# Designing a minibinder against RecF

The target is the DNA replication and repair protein RecF from Bacteroidota.

Target sequence: MAFHLSRLTLFQFRNHREAEVDLGPEVNCFVGPNGVGKTNLLDAVHYLSLAKSYFDPVDSHNILHGEDLFMVQGVMCTAEGDDAILCSVRAGQRKILSRNRKEYDRLADHVGRYPMVMITPYDGQLILEGSEVRRRFLDGLIAQFDRGYLDALIRYNRAMAQRNTMLKRFAEQGGGSLELLEPWDEQLITHGSTVFEVRRTFMQELVPLLALHYAGISAGPEQVALEYRSALEATPLRTLLHQAWDRDRMAGHTTQGVHKDDLVFSINGQPLKRYGSQGQQKTYLIALKLAQFDLTQQRSGQRPILLLDDIFDKIDPQRMRHLLKLLSGQRFGQVLITDTDASRLHAALDGLDLDVRFFHLDHDTPLTREKVERTVA

Starting binder sequence: MSKEDELFDLLEIAVFNRTKEDFEKFKEKVQSVKPSEETKKGLDYLLEVVKIFSGLEEYVEMFRS

This is the structural model for those sequences.
């Protein structure tokens, strides 16, 4: 099912006292100096989709300083007609979300109706931070489409919390036995094995899409890979837990299991973090998020809005053009781009068969409705 | 079943049913039980995984300083 956002209206949202934008169905570029509020426009679109900020989970933090409420409004054009979406937040009150002037009884009925994928410089944390960040990314991708996986993950974490509580007592008081852990160990083994097998199988879908998108953007000779690493690949979890008994008892926590798994990002057989240039790391993350876009569309049947937040900094012009050329295909729907440099976007989009709109932001003038010359091939 | 185990049961119900009532039951129970550090870690991880389902952002804030 296809949809696009045709109008965005902001009132007292972050640094935007007011803003109104008529969007095109394809590429929309918001350009201006850093700090002018370009990212906040994309975050407002995130609010229309998921009823929350991509960046700050506390709704009241997103109210313009000195004020007590914000509103984000949008018109979503669908095959079945226009949907008017309103999200309203007042400090100290519950968030209001409505569709066509009817307030939702359950926010969950809105989620997934207008999906989006956000790509930002802050996604760099997937490369730079510890394995938990990468596990959360992977678990989030799988769990939104696999209820059995989410159940296994919940039960695994429940058992681990109980096991760790007991292990802390053992470490503090001395003693303890494997028999006292057995009920939780059986739960860890059952659900951990499920988590492992589903993660392993999911890589068969994710890795080819990552490689496809990286090649399409880079057009260079380097080859990227993504490897799921788990101790369970070589050794059953029951055996791992048994072997770790003395270590776990002394440490006061569970040191083996799928909660230690990782994803290894590589380029030309070498670790991406150490051997990838800044441009190669950015390209990898963009490709990974485009693989997420593909899986979201395949599993949900909904083509997401693509939000590209300041991703072209320090990307060479050829990679920029290759990425934008991918957007000219029928595969992608509506795209919103933020950047500081309008002229490089114009140059990279020149000659592509796209409806392209440019919106210029400055500190002194509220963003108003604007149309720019369309590019036709 | 401990009071802390109930938190995982309530979270599972809230995530799968996705009703306002179930989310409020989970929120109230977290506030009354005051879970251990190990339970907080497990719940925090799960809340981060499921936050894209919406309606759980208040609980994410609760487990972050």
């Amino acid at each position: 099912m296809a949809f696009h956002l045709s109008r965005l209206t902001l009132f007292q949202f972050r640094n935007h006292r007011e803003a109104e934008v008529d969007l095109g169905p394809e590429v929309n570029c918001f350009v201006g100096p850093n700090g002018v509020g370009k990212t906040n426009l994309l975050d407002a679109v995130h609010y229309l989709s998921l009823a929350k900020s991509y960046f700050d989970p506390v709704d009241s933090h997103n109210i313009l300083h000195g004020e007590d409420l914000f509103m984000v409004q949008g018109v979503m054009c669908t095959a079945e007609g226009d949907d008017a979406i309103l999200c309203s937040v007042r400090a100290g009150q519950r968030k209001i979300l409505s569709r066509n002037r009817k307030e939702y009884d359950r926010l969950a009925d809105h989620v997934g109706r207008y999906p989006m994928v956000m790509i930002t410089p802050y996604d760099g944390q997937l490369i730079l931070e510890g394995s938990e960040v990468r596990r959360r990314f992977l678990d989030g991708l799988i769990a939104q489409f696999d209820r059995g996986y989410l159940d296994a993950l919940i039960r695994y974490n429940r058992a681990m919390a109980q096991r760790n509580t007991m292990l802390k007592r053992f470490a503090e008081q001395g003693g303890g036995s494997l028999e006292l852990l057995e009920p939780w160990d059986e739960q860890l083994i059952t659900h951990g094995s499920t988590v492992f097998e589903v993660r392993r199988t999911f890589m068969q879908e994710l890795v080819p899409l990552l490689a496809l998108h990286y090649a399409g953007i880079s057009a260079g000779p380097e080859q990227v890979a993504l490897e799921y690493r788990s101790a369970l690949e070589a050794t059953p979890l029951r055996t791992l837990l048994h072997q770790a008994w003395d270590r776990d008892r002394m440490a006061g926590h569970t040191t083996q299991g799928v909660h230690k798994d990782d994803l290894v990002f590589s380029i030309n057989g070498q670790p991406l973090k150490r051997y990838g240039s800044q441009g190669q790391q950015k390209t990898y993350l963009i490709a990974l998020k485009l693989a997420q876009f593909d899986l979201t569309q395949q599993r949900s049947g909904q083509r997401p809005i693509l939000l590209l937040d300041d991703i072209f900094d320090k990307i060479d012009p050829q990679r920029m053009r290759h990425l934008l050329k991918l957007l000219s295909g029928q595969r992608f729907g509506q795209v919103l781009i933020t950047d500081t440099d309008a002229s490089r976007l114009h140059a990279a989009l020149d000659g592509l068969d796209l409806d392209v709109r440019f919106f210029h932001l400055d500190h002194d003038t509220p963003l108003t409705r604007e149309k720019v010359e369309r590019t036709v091939a | 079943m401990s009071k802390e185990d109930e938190l995982f049961d309530l979270l599972e119900i809230a995530v799968f049913n996705r009703t306002k009532e179930d989310f409020e039951k989970f929120k109230e129970k977290v506030q009354s039980v005051k879970p251990s550090e190990e339970t907080k870690k497990g719940l925090d991880y799960l809340l981060e995984v499921v936050k894209i389902f919406s309606g759980l952002e208040e609980y994410v804030e609760m487990f972050r300083s």

All structures and binding effects here are a computational model's plausible estimates, and none has been measured.

## Binder helices 1 and 2

Assume V33P is introduced into the starting design. Is binding predicted to drop? Yes, sharply, and the replacement is rejected. The binder's Val33 has no steady contact with the target, yet with proline the model cannot place the binder reliably. Proline lacks a backbone amide hydrogen, so it may disturb helix 2 and the fold that presents the binding surface.

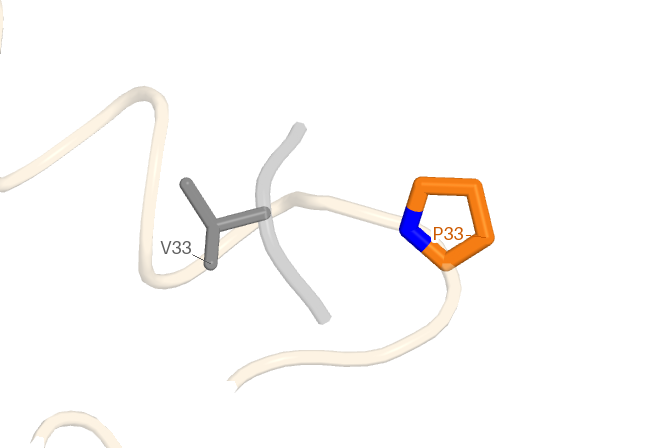
V33P overlaid on the earlier pose, with the old side chain gray and the new one orange; target residues, blue in these close-ups, are too distant to appear. In every panel, a dashed line is a polar contact in that particular model; the text counts only contacts that most of the models share.

Does the E12W variant show enhanced predicted affinity over the running best? No, it is diminished, and Glu12 stays. This helix 1 glutamate lies against the target's Ile154 and forms a salt bridge with Arg155, despite the like charge of nearby Asp151. With tryptophan the binding pose becomes uncertain, plausibly because a bulky, neutral ring cannot replace that charge pairing.

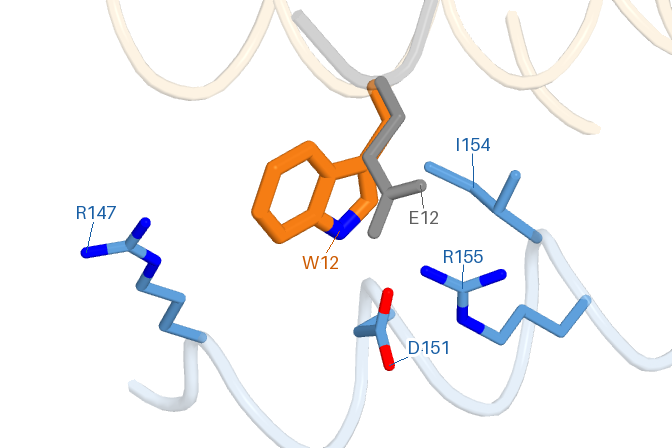
E12W with the target's Arg147, Asp151, Ile154 and Arg155.

## Helix 3 and the following loop

Imagine a binder that differs from the running best only by I52Q. How would its predicted affinity compare? It is much higher, and this becomes the running best. Ile52, in helix 3, only grazes the target's Leu50, Val111, Gly140 and Gln144. Glutamine instead hydrogen-bonds to the backbone of the target's Arg136. The gain probably comes from exchanging an underused hydrophobic side chain for an amide that reaches a polar partner.

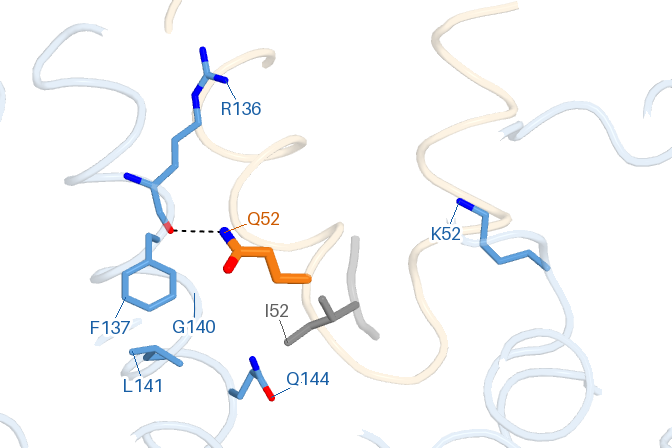
I52Q with the target's Lys52, Arg136, Phe137, Gly140, Leu141 and Gln144.

What is the predicted binding outcome of S54F? A reduction, so it is set aside. The binder's Ser54, in the loop after helix 3, just brushes the target's Val111. Phenylalanine reaches the target's Gln144 and Leu150, but the binder's Phe53 loses Ala143 and Leu150 while gaining Gly140. The new ring seems to compete with its neighbor for the same surface.

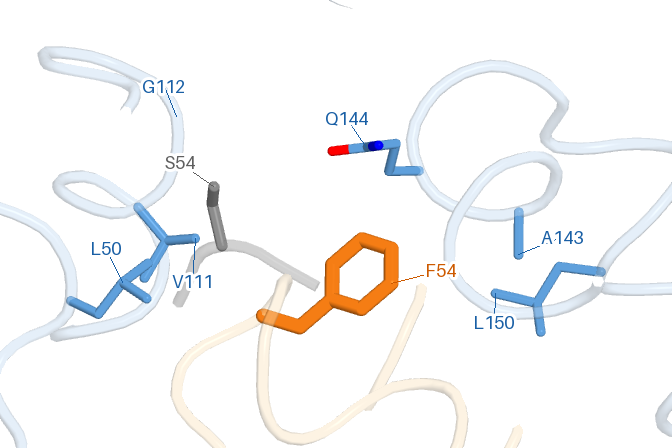
S54F with the target's Leu50, Val111, Gly112, Ala143, Gln144 and Leu150.

Does S54L weaken or strengthen the binder's modelled grip? Neither, and serine is retained. Leucine makes only glancing contact with the target's Lys52 and Val111. The binder's Phe53 again loses Leu150, so that loss alone is unlikely to explain the previous trial. Leucine may be tolerated because it leaves Phe53 against Ala143.

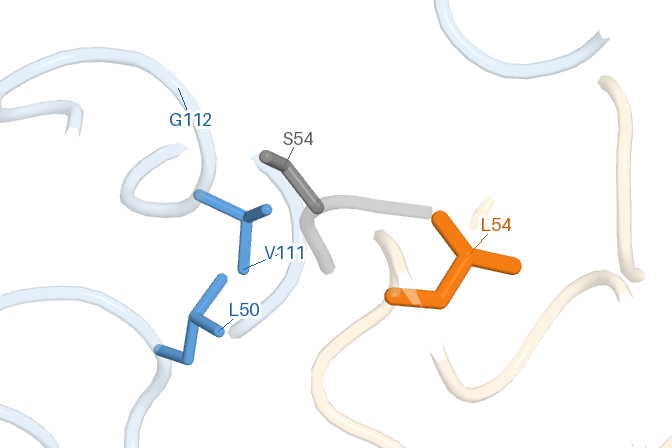
S54L with the target's Leu50, Val111 and Gly112.

What is the prediction for G55P: tighter, looser or the same binding? Tighter, and it joins I52Q in the running best. The binder's Gly55 hardly meets the target's Val111, whereas proline rests against both Leu107 and Val111. Its backbone hydrogen-bonds to the target's Lys95, and the backbone of the binder's Ser54 gains a bond to the target's Lys52. Proline probably supplies a compact hydrophobic surface while holding the loop in a useful shape.

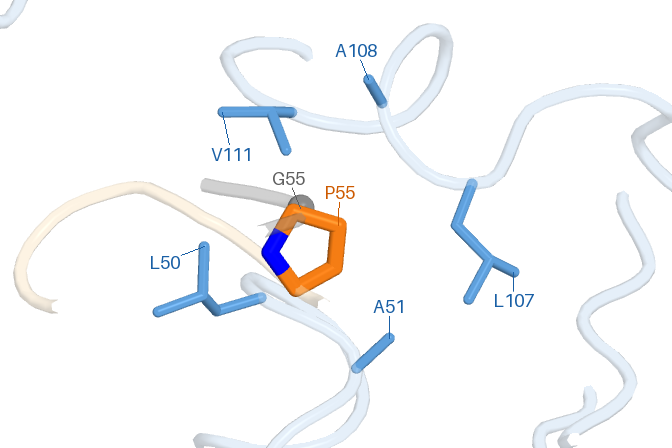
G55P, with the old binder overlaid on the new pose, beside the target's Leu50, Ala51, Leu107, Ala108 and Val111.

Suppose G42Q is introduced. Is binding predicted to drop? No, it stays level, and glycine remains. Gly42, in helix 3, has only slight contact with the target's Asn157. Glutamine lies against Asn157, Met160 and Ala161, and its backbone hydrogen-bonds to Asn157. The contacts do not explain why this brings no gain.

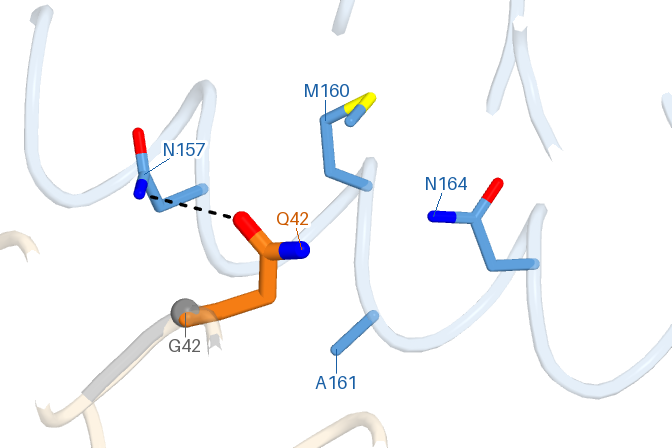
G42Q with the target's Asn157, Met160, Ala161 and Asn164.

Is the P55Y variant predicted to have enhanced affinity over the running best? No, affinity falls, so proline is kept. Tyrosine still meets the target's Leu107 and adds Ala108, but gives up Val111 and the backbone hydrogen bond to Lys95. Together with the glycine comparison, this suggests that proline's shape and backbone restraint matter more here than side chain size.

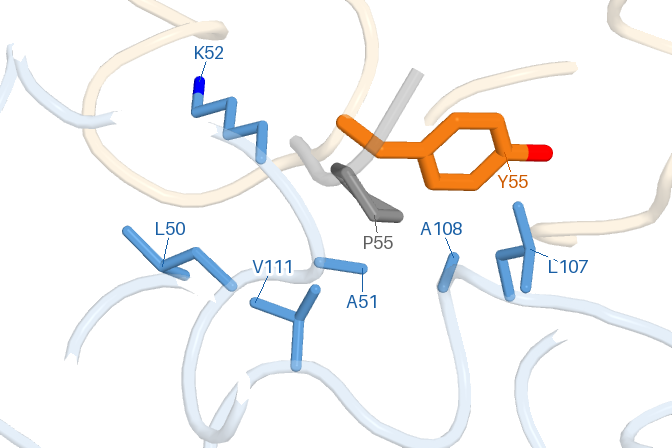
P55Y with the target's Leu50, Ala51, Lys52, Leu107, Ala108 and Val111.

Picture the running best with F53Q as its only change. How would predicted affinity compare? It is far lower, and the replacement is dropped. Phe53, in helix 3, covers the target's Gly140, Ala143, Gln144 and Leu150, and with glutamine the model finds no dependable pose. This largely nonpolar patch appears to need a broad hydrophobic partner, although the same amide suits the binder's adjacent position 52.

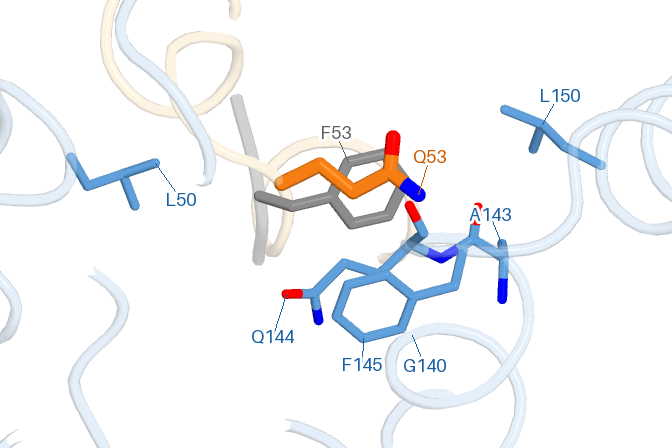
F53Q overlaid on the earlier pose, with the target's Leu50, Gly140, Ala143, Gln144, Phe145 and Leu150.

## The contacts of helices 1 and 4

What does the model predict for binding with F8M? A large reduction, so Phe8 stays. This helix 1 ring sits against the target's Asn157, Arg158 and Ala161. Methionine keeps Arg158 and touches Ile154, but loses Asn157 and Ala161. Elsewhere, the binder's Asp5 and Lys20 lose their packing with the target's Gln162 and Arg94, respectively. A flexible chain seems a poor substitute for a flat ring on this helical surface.

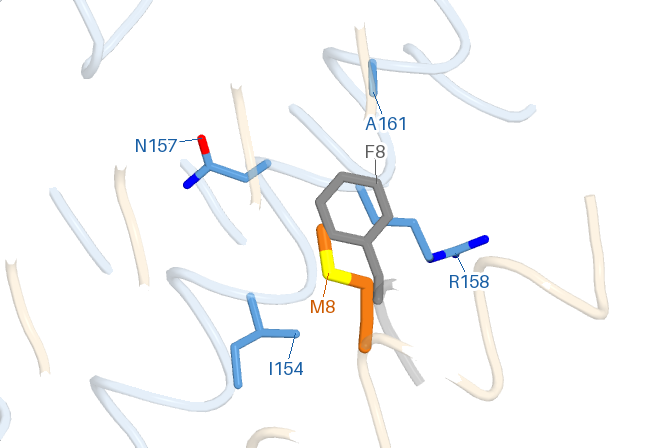
F8M with the target's Ile154, Asn157, Arg158 and Ala161.

Is E61R expected to weaken or strengthen the grip on the target? Neither, and it is not adopted. At this helix 4 position, both glutamate and arginine lean on the target's Val58. Either can offer the nonpolar stem of its side chain to valine, which may be why reversing the charge matters so little.

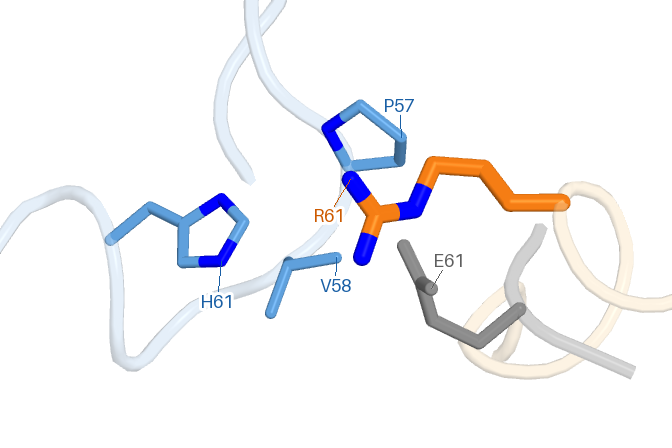
E61R with the target's Pro57, Val58 and His61.

Is modelled binding with F8V tighter, looser or the same? Much looser, and phenylalanine is again retained. Valine loses the ring's contacts with the target's Asn157, Arg158 and Ala161, and scarcely reaches Ile154. The binder's Asp5 and Lys20 lose the same packing as with methionine. Both replacements are hydrophobic, so the site probably depends on the ring's size and shape as well.

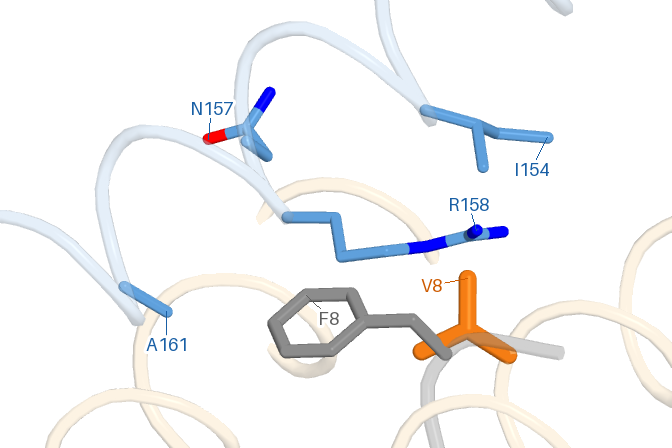
F8V with the target's Ile154, Asn157, Arg158 and Ala161.

## The binder's loops and nearby helices

Assume R18Q is introduced. Is binding predicted to drop? No, it is predicted to rise, and R18Q joins I52Q and G55P in the running best. In the loop after helix 1, arginine and glutamine both contact the target's Ala108, while the binder's Lys20 loses its packing with the target's Arg94. These contacts do not account for the gain. One possibility is that removing a positive charge helps near a target surface carrying Arg94 and Arg106.

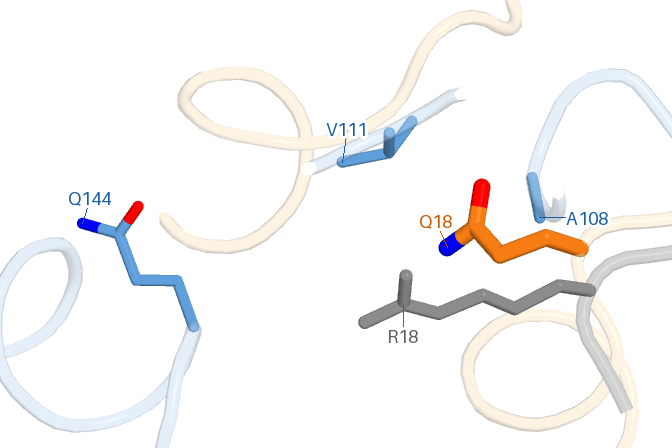
R18Q with the target's Ala108, Val111 and Gln144.

Does G42Q enhance predicted affinity now that the running best carries Gln18? No, it is comparable, and is left out. Where glycine only skims the target's Asn157, glutamine again meets Asn157, Met160 and Ala161, this time hydrogen-bonding to Asn157 through both side chain and backbone. The binder's Asp5 loses its hydrogen bond to the target's Gln162. In neither background does the added contact bring a predicted benefit.

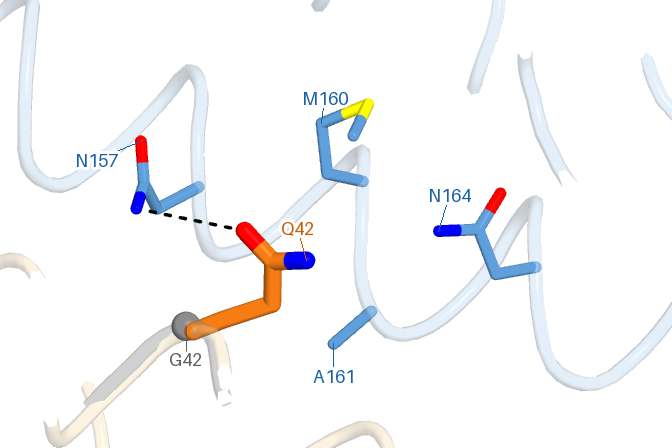
G42Q in the Gln18 binder, with the target's Asn157, Met160, Ala161 and Asn164.

Imagine changing the running best only by K20E. How would its predicted affinity compare? It is roughly unchanged, so lysine stays. Lys20, in helix 2, is only marginally in touch with the target's Arg94. Glutamate settles against that arginine and forms a salt bridge, while the binder's Val60 loses contact with the target's Pro57. The bridge may be worth little if water competes for both charges.

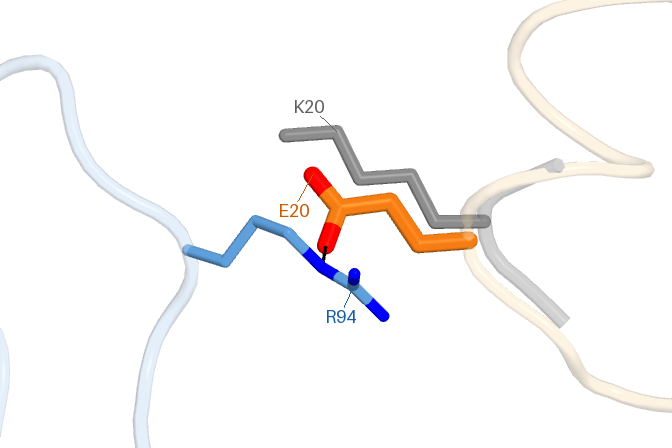
K20E with the target's Arg94.

What is the computed binding outcome of L56Y? No meaningful shift, and leucine is kept. The binder's loop residue Leu56 lightly brushes the target's Lys52 and Leu107. Tyrosine lies against Leu107 and hydrogen-bonds to its backbone. The binder's Val15, Lys20 and Glu57 also gain contact with the target's Leu150, Arg94 and Val58, respectively. Why these additions yield nothing is unclear from the contacts.

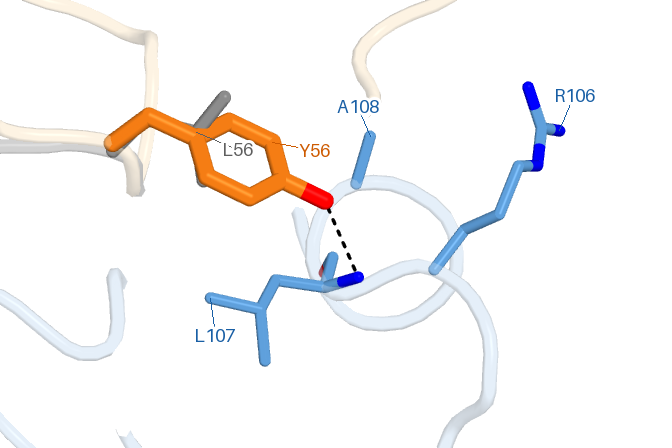
L56Y with the target's Arg106, Leu107 and Ala108.

## What RecF wants from a binder

The best design carries R18Q/I52Q/G55P. It is predicted to bind far better than the start, with a confidently modelled interface.

Final binder sequence: MSKEDELFDLLEIAVFNQTKEDFEKFKEKVQSVKPSEETKKGLDYLLEVVKQFSPLEEYVEMFRS

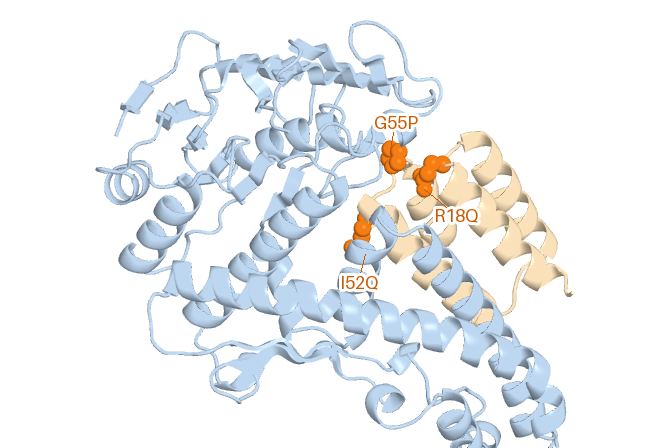
The final complex, with the target pale blue, the binder pale orange and the side chains that differ from the start as orange spheres.

The predictions favor aromatic rings at binder positions 8 and 53, with Phe8 against the target's Ile154, Asn157, Arg158 and Ala161, and Phe53 against Ala143 and Gln144. They favor glutamine at 52 to bond with the target's Arg136 backbone, proline at 55 against Leu107 and Val111, glutamate at 12 opposite Arg155, and glutamine over arginine at 18.

Other modelled contacts are not tested by replacement. The binder's Asp5 and Asp9 pair with the target's Arg158, Tyr45 hydrogen-bonds to Asp139 and the Arg136 backbone, and Phe16, Leu46 and Val49 provide hydrophobic packing around Leu150 and Leu153.

The predictions argue against losing the ring at binder position 8 or 53, placing proline at 33, or adding the bulky aromatics tried at 12, 54 and 55. Extra contacts at 20, 42 and 56 and a charge reversal at 61 bring no predicted gain, so a new contact alone is too little reason to keep a replacement.